# Substitutions in a nanobody directed at a GNAT family N-acetyltransferase

The target was a GNAT family N-acetyltransferase. Its site combined helices bearing hydrophobic and charged side chains with neighbouring strands and loops. All structures and binding outcomes described here came from computation, not measurement.

Target sequence: MEIRRLPATAAAAERYARALWLPYHRDLAAAVEAHALADRPDEELIAAEAEFRLDLLREDADRRLWVVAVDPEVAPADVDSEALDPESPDPEAPAPVGVPDPDRGLVAFVSTSVDACPEVFDRLDRLVVGDIYVDESYRGTGLADQLLERAAADAREQGCDELRLDVDVDNERATAFYEKRGFEPYRKQLTREVE

Starting nanobody (VHH): QVQLQESGGGLVQPGGSLRLSCAASGFKLRLYEMSWVRQAPGEGREWVSYIAGNGLITYYADSVKGRFTIARDNVKNTLYLLMDSLKSDDTAVYYCARSYTDGALAFLLGTLDVWGQGTQVTVSS

Backbone model:
Amino acid sequence: MEIRRLPATAAAAERYARALWLPYHRDLAAAVEAHALADRPDEELIAAEAEFRLDLLREDADRRLWVVAVDPEVAPADVDSEALDPESPDPEAPAPVGVPDPDRGLVAFVSTSVDACPEVFDRLDRLVVGDIYVDESYRGTGLADQLLERAAADAREQGCDELRLDVDVDNERATAFYEKRGFEPYRKQLTREVE
Amino acid sequence: QVQLQESGGGLVQPGGSLRLSCAASGFKLRLYEMSWVRQAPGEGREWVSYIAGNGLITYYADSVKGRFTIARDNVKNTLYLLMDSLKSDDTAVYYCARSYTDGALAFLLGTLDVWGQGTQVTVSS
């Protein structure tokens, strides 16, 4: 198994769009009515995302994707999450960048971006965790935990002192998952109906 | 710094059309998922439309499908909302907004980190 920062190449962007982005968005469209996915052939959706992703990765080094690749000969039930916990490298070492072995399957990803501190405040930057996706066959095998540890390492590399994410208040499973991993609520959005 | 500025609102009769513009500065519009959100008098904010960074994936609230079109001009760094067949129920302040993330959560109001000041659209006979 390997976890890599996706490089800014056309091949890597297409591989991500095909193996991870499209299945993820198909699952979302099936589960969340409000999430619109264009009624177009898969190849058109893949091409559009690949073009956008390549452009973004070239233009903004602070917005990153981290992908997990697995040996297709290893059954999901035989995945050893400790094998994905690489020997703790020097926290200041460069993040691993490279196209995963083309013979391996991409099964999970996390997106990260830097939330820079506005100049008027005196805090360090924060790393925003965006989407986390694990292929259905690999859920419950510890891959999401490894992706969060990769995001934490990326935060340290980029001089961020915390991870930040948003979760819907009604999503009790995700809330419990993040709380077990040291996340705490720091702000709430409140609403009131008016007549 | 990062800013969004809407324009093109106004008074229009039912059945009329308007084009709203949202000029972005301080960032490249093409790299972000962008939304239009409206707020009618005495109402909460309603998500109207979004366009993904790839430009081919869009969403429209049921109340505006077939009448509104979201569009983007990357050369002018400007987002548009083309509004046709306007109804009195479309009367609201319209905001453009940028998501700080992409993907599944980009269309949630809580992920919108940069907002314009809004432009008033009034549909009245």
């Amino acid at each position: 198994m390997e976890i890599r920062r996706l490089p800014a190449t056309a091949a890597a962007a297409e591989r991500y769009a095909r193996a991870l982005w499209l299945p993820y968005h198909r699952d979302l469209a099936a589960a969340v009515e409000a999430h619109a996915l264009a009624d177009r052939p898969d190849e058109e959706l893949i091409a559009a995302e690949a073009e956008f992703r390549l452009d973004l990765l070239r233009e903004d080094a602070d917005r990153r994707l981290w992908v997990v690749a697995v040996d297709p000969e290893v059954a999901p039930a035989d995945v050893d999450s400790e094998a994905l916990d690489p020997e703790s490298p020097d926290p200041e070492a460069p993040a691993p960048v490279g196209v995963p072995d083309p013979d391996r399957g991409l099964v999970a990803f996390v997106s990260t971006s830097v939330d820079a501190c506005p100049e008027v405040f005196d805090r360090l930057d924060r790393l925003v965790v965006g989407d986390i996706y694990v292929d259905e066959s690999y859920r419950g095998t510890g891959l999401a935990d490894q992706l969060l540890e990769r995001a934490a390492a990326d935060a340290r590399e980029q001089g961020c002192d915390e991870l930040r994410l948003d979760v819907d208040v009604d999503n009790e499973r995700a809330t419990a998952f993040y709380e077990k991993r040291g996340f705490e609520p720091y702000r709430k959005q409140l609403t009131r109906e008016v007549e | 710094q990062v800013q969004l500025q809407e324009s093109g609102g106004g008074l229009v009769q039912p059945g009329g059309s308007l084009r709203l513009s949202c000029a972005a500065s301080g960032f490249k519009l093409r790299l972000y998922e962008m939304s239009w959100v409206r707020q009618a008098p005495g109402e909460g904010r309603e998500w109207v439309s979004y366009i993904a960074g790839n430009g081919l994936i869009t969403y429209y609230a049921d109340s505006v499908k077939g009448r509104f079109t979201i569009a983007r001009d990357n050369v002018k760094n400007t987002l548009y909302l083309l509004m046709d067949s306007l109804k009195s129920d479309d009367t609201a302040v319209y905001y453009c907004a940028r998501s700080y993330t992409d993907g599944a959560l980009a269309f949630l109001l809580g992920t919108l980190d940069v907002w314009g000041q809004g432009t008033q659209v009034t549909v009245s006979s």

Numbering is sequential along each chain, not by an antibody scheme. Initially, the binder's CDR1 loop lay against target D55, L56, E59 and R63, its CDR2 against A34, L37, R40, A48 and F52, and its CDR3 against Y24, L28, R53, V128 and D166. Each round was built on, and compared with, the best design so far, called the template.

## Round 1: Y to W at position 100

Substituting Y to W at position 100 was predicted to be neutral. This CDR3 tyrosine had rested on target V128 and hydrogen-bonded to D166. Tryptophan kept the V128 contact and exchanged the bond for packing on D115, perhaps an even trade. The template was unchanged.

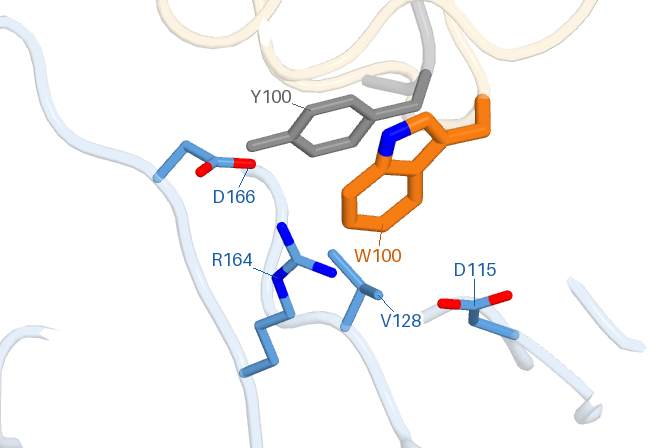
Y (gray) to W (orange) at position 100, with target D115, V128, R164 and D166 in blue. Here and below, any dashes link polar atoms that lie close in one sampled model; only those that persist from model to model count as bonds in the text.

## Round 2: L to F at position 31

With L to F at position 31, the design ranked about the same and was not kept. Both CDR1 residues lay against target D55, L56 and E59, with a backbone hydrogen bond to R63. Elsewhere, packing was both gained and lost, and binder R30 lost its salt bridge to target E59.

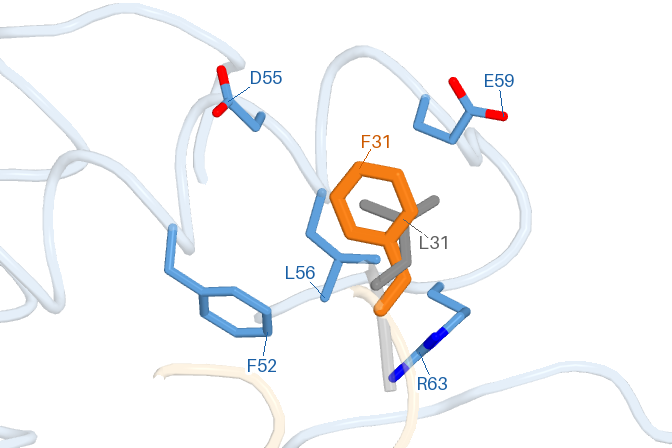
L to F at position 31, with target D55, L56, E59 and R63.

## Round 3: G to S at position 103

Predicted affinity rose with G to S at position 103, and this design became the template. The CDR3 glycine had only grazed the target, whereas serine packed against G130 and hydrogen-bonded to D131, probably filling a small vacant space. Binder T58 also gained a backbone hydrogen bond to target A36, and CDR2 added packing on target W21 and H25.

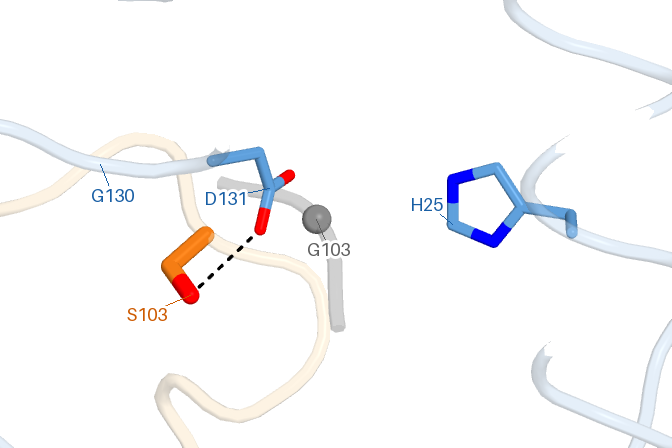
G to S at position 103, with target H25, G130 and D131.

## Round 4: Y to R at position 59, D to E at position 102

The design combining Y to R at position 59 and D to E at position 102 was predicted to bind better, and both were carried forward. In CDR2, arginine kept tyrosine's contact with target A34 and added packing and a hydrogen bond to H35. In CDR3, the longer glutamate preserved the salt bridge to target R53 but not a backbone bond to S111. Binder S103 lost its bond to target D131. Neither substitution could be credited alone.

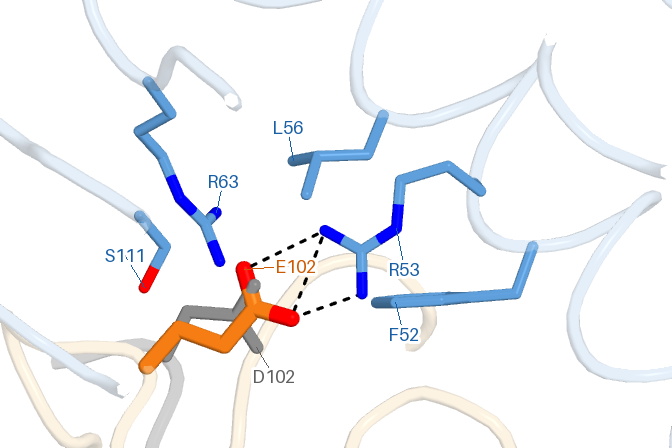
D to E at position 102, with target R53, R63 and S111.

## Round 5: Y to F at position 32, L to F at position 109

Together, Y to F at position 32 and L to F at position 109 ranked far lower and were discarded. Before and after, position 32 only brushed target R63, and position 109 target Q189. Binder L105 came away from target L28, but the contacts did not explain so large a fall.

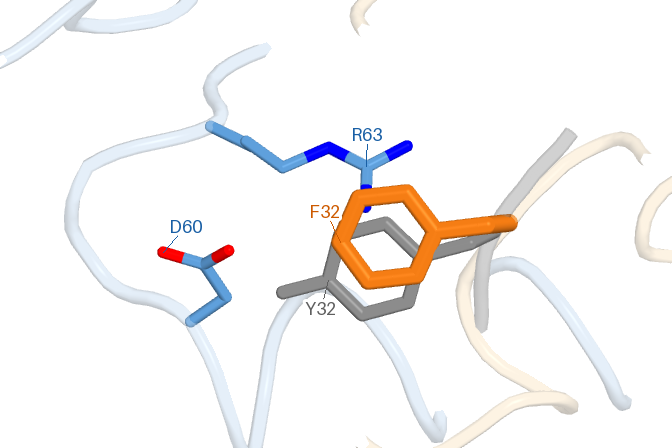
Y to F at position 32, with target D60 and R63.

## Round 6: L to I at position 108

Predicted affinity held steady with L to I at position 108, and the template stood. Both isomers rested against target D166, suggesting that this CDR3 contact was indifferent to where the side chain branched.

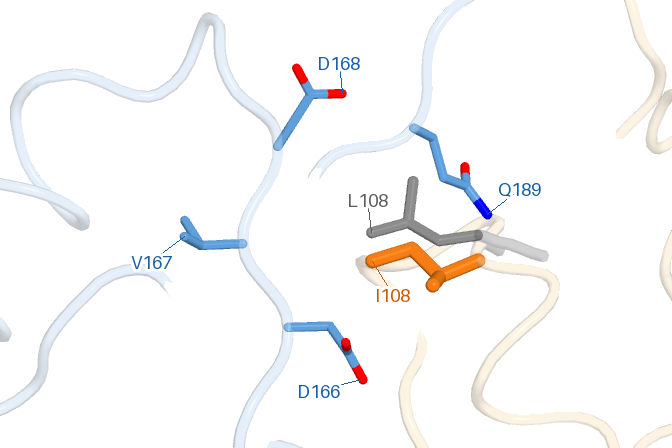
L to I at position 108, with target D166, V167 and D168.

## Round 7: T to S at position 58, S to R at position 103

Pairing T to S at position 58 with S to R at position 103 was predicted to be strongly deleterious, and neither was kept. Position 58 lost its backbone bond to target A36, and binder I57 left target W21 and H35. Arginine contacted target D166 instead of G130. It may have been too large for serine's space, although the loosened CDR2 could equally have been responsible.

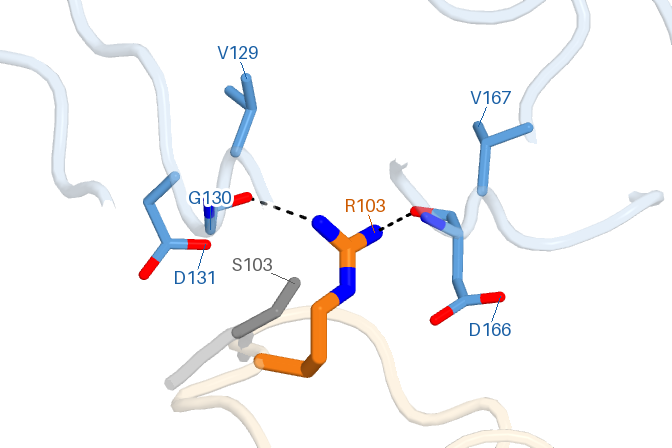
S to R at position 103, with target G130, D131 and D166.

## Round 8: E to V at position 102

Predicted affinity fell with E to V at position 102, so glutamate stayed. Short, uncharged valine could not form the salt bridge to target R53 and made only glancing contacts. Binder Y100 also lost contacts with target V128 and R164. Made alone, this substitution suggested that the charge pair helped to seat CDR3.

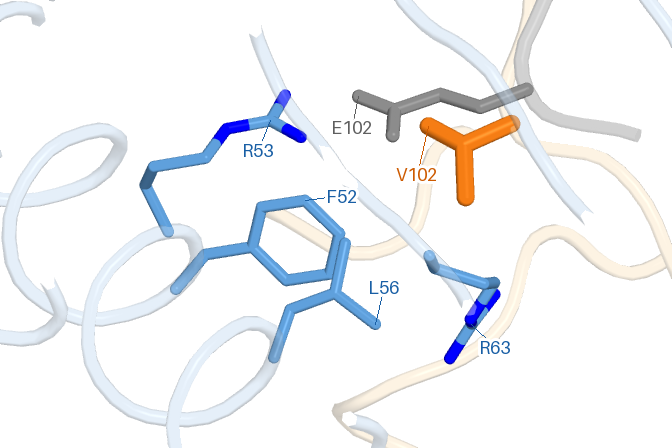
E to V at position 102, with target F52, R53 and R63.

## Round 9: E to W at position 102, L to H at position 105

A design carrying E to W at position 102 and L to H at position 105 was predicted to bind worse and was dropped. Tryptophan gave up the salt bridge to target R53 without finding firm packing, while the more polar histidine lost leucine's hydrophobic contact with target L28. Either loss could have contributed.

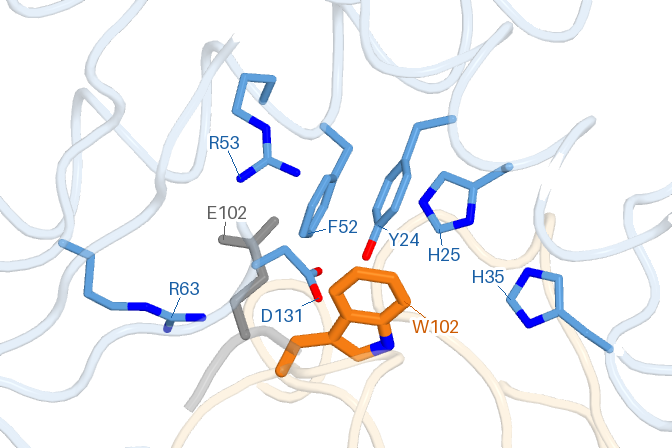
E to W at position 102, with target R53, R63 and D131.

## Round 10: K to N at position 28

The substitution K to N at position 28 was predicted to be neutral and was not adopted. Lysine had formed a salt bridge from CDR1 to target E59, whereas asparagine made no lasting contact. That bridge therefore appeared dispensable.

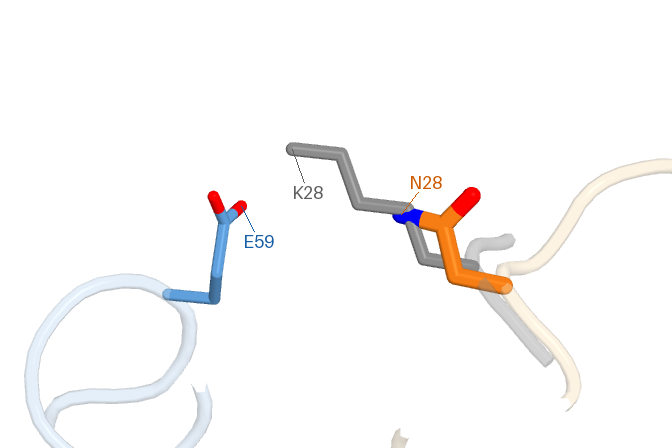
K to N at position 28, with target E59.

## Round 11: L to D at position 108

After L to D at position 108, the design ranked level with the template, which was retained. Packing on target D166 gave way to two negative charges close together. Any repulsion may have been screened by solvent or offset by new packing of binder L56 on target A38.

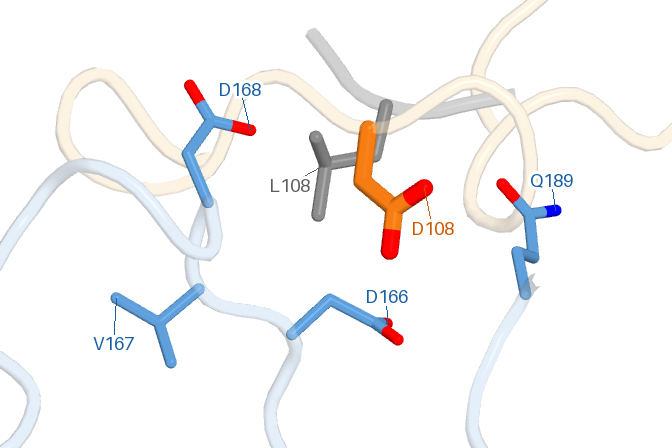
L to D at position 108, with target D166, V167 and D168.

## Round 12: L to E at position 109

Introducing L to E at position 109 left predicted affinity about the same, and leucine was kept. Both side chains merely skimmed target Q189, so the new charge had little to act on. Binder L108 lost its packing on target D166 at no evident cost.

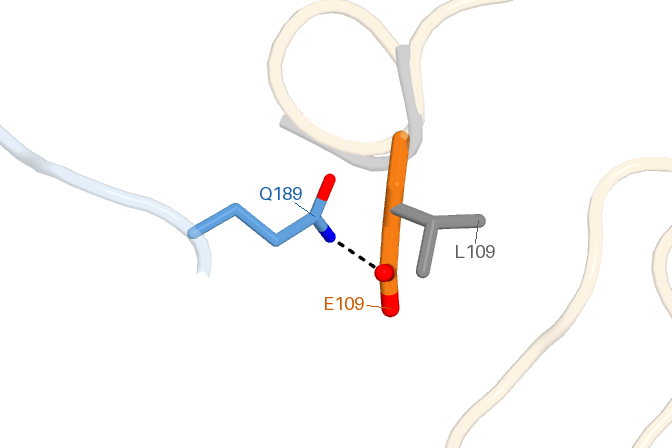
L to E at position 109, with target Q189.

## Round 13: K to F at position 28

The variant with K to F at position 28 was predicted to bind about as well as the template and did not replace it. The ring hardly reached target E59, lysine's salt-bridge partner, while binder R30 gained packing on target D55. As with asparagine, losing the charge seemed to matter little.

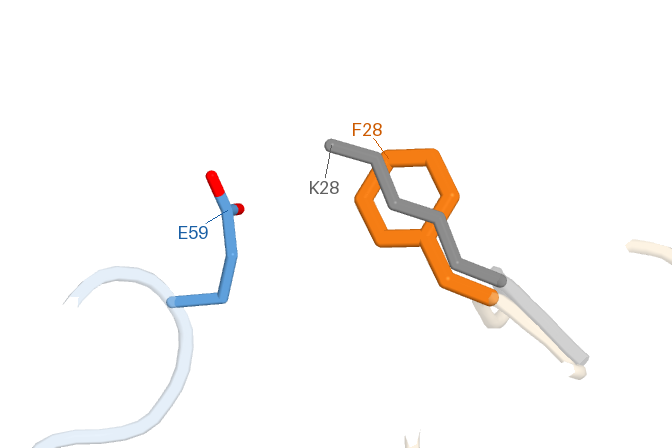
K to F at position 28, with target E59.

## Round 14: L to I at position 31, E to I at position 102

Predicted affinity was far lower with L to I at position 31 and E to I at position 102, and both were rejected. Binder I31 still met target D55 and L56 but lost E59 and the backbone bond to R63. Binder I102 could not pair with target R53, and binder I57 left target W21, H25 and H35. Disturbance across all three CDRs may explain the size of the fall.

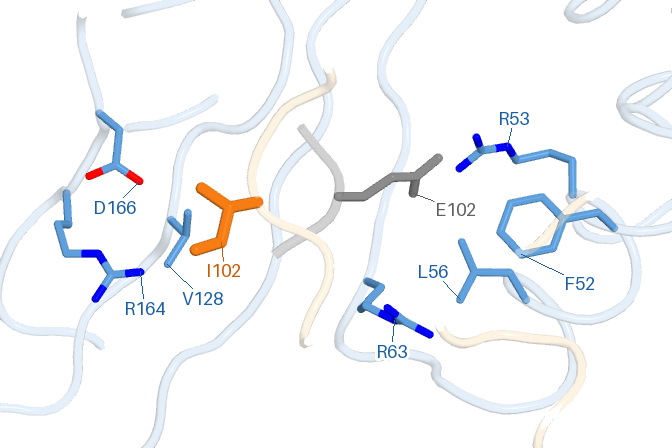
E to I at position 102, with target R53, V128 and R164.

## Round 15: Y to P at position 32

The substitution Y to P at position 32 ranked far lower and was discarded. Tyrosine had scarcely touched target R63, and the proline variant could not be placed reliably on the target. Proline restricts the backbone and removes the aromatic ring, so it may have distorted CDR1.

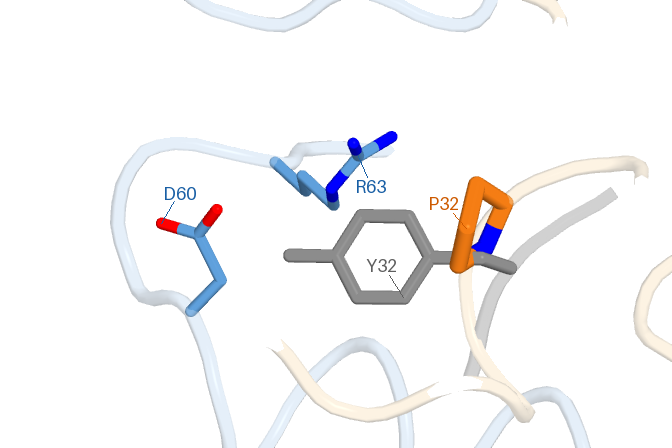
Y to P at position 32, with target D60 and R63.

## Round 16: R to H at position 30, Y to R at position 100

Combining R to H at position 30 with Y to R at position 100 was predicted to be neutral, leaving the template in place. Histidine lost the salt bridge to target D55. Binder R100 exchanged target V128, R164 and D166 for a salt bridge to D60 and backbone-mediated hydrogen bonds with V114 and the like-charged R63. Gains and losses may have cancelled.

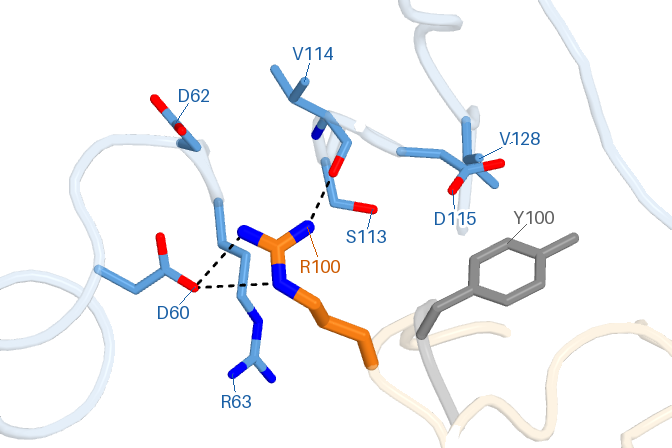
Y to R at position 100, with target D60, R63, V114 and V128.

## Round 17: L to F at position 31

On the current template, L to F at position 31 was predicted to be beneficial and was adopted. Phenylalanine kept leucine's contacts with target D55, L56, E59 and R63. Binder R30 gained packing on target D55, while binder A106 and L108 left target D166. The broader ring may have covered the helix better, but its neutrality in round 2 implied a dependence on the intervening substitutions that the contacts did not explain.

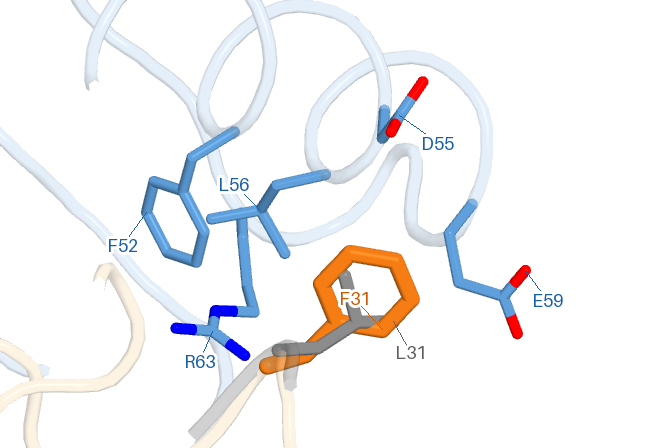
L to F at position 31, with target F52, D55, L56, E59 and R63.

## Round 18: I to F at position 57, E to D at position 102

With I to F at position 57 and E to D at position 102, predicted affinity fell sharply, and neither was kept. Phenylalanine added target A36 and L37 to isoleucine's contacts, but binder T58 lost its backbone bond to target A36. Aspartate lost glutamate's salt bridges to target R53 and R63. Because aspartate had reached R53 in the starting design, its shortness was probably not the whole explanation.

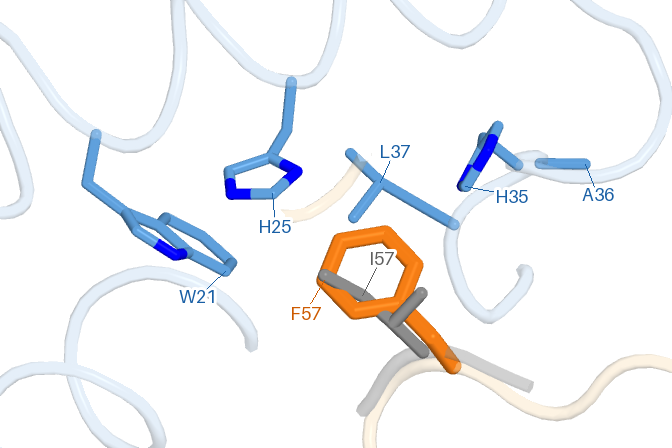
I to F at position 57, with target W21, H25, H35, A36 and L37.

## The final design and the preferences of the site

The best design came from round 17 and ranked far higher than the start, with a confidently predicted interface. It carried L to F at position 31, Y to R at position 59, D to E at position 102 and G to S at position 103.

Final sequence: QVQLQESGGGLVQPGGSLRLSCAASGFKLRFYEMSWVRQAPGEGREWVSYIAGNGLITRYADSVKGRFTIARDNVKNTLYLLMDSLKSDDTAVYYCARSYTESALAFLLGTLDVWGQGTQVTVSS

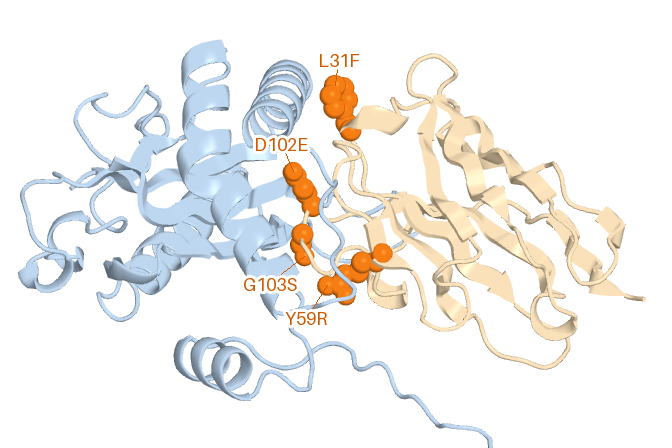
The final complex, with the target pale blue, the binder pale orange and side chains differing from the start as orange spheres.

In CDR3, the predictions favored glutamate at position 102, paired with target R53 and R63, and a small serine at 103 beside target G130. In CDR1, they favored a hydrophobic residue at 31, ultimately phenylalanine, against target D55, L56 and E59. In CDR2, the favored arrangement placed aliphatic L56 and I57 on target W21, the backbone of T58 against target A36, and R59 along target A34 and H35.

Binder positions 28, 108 and 109 tolerated changes of charge without predicted gain. The predictions argued against valine at 102 and proline at 32 and, less certainly because they came in pairs, against other hydrophobic residues at 102, bulkier residues at 57 or 103, and phenylalanine at both 32 and 109.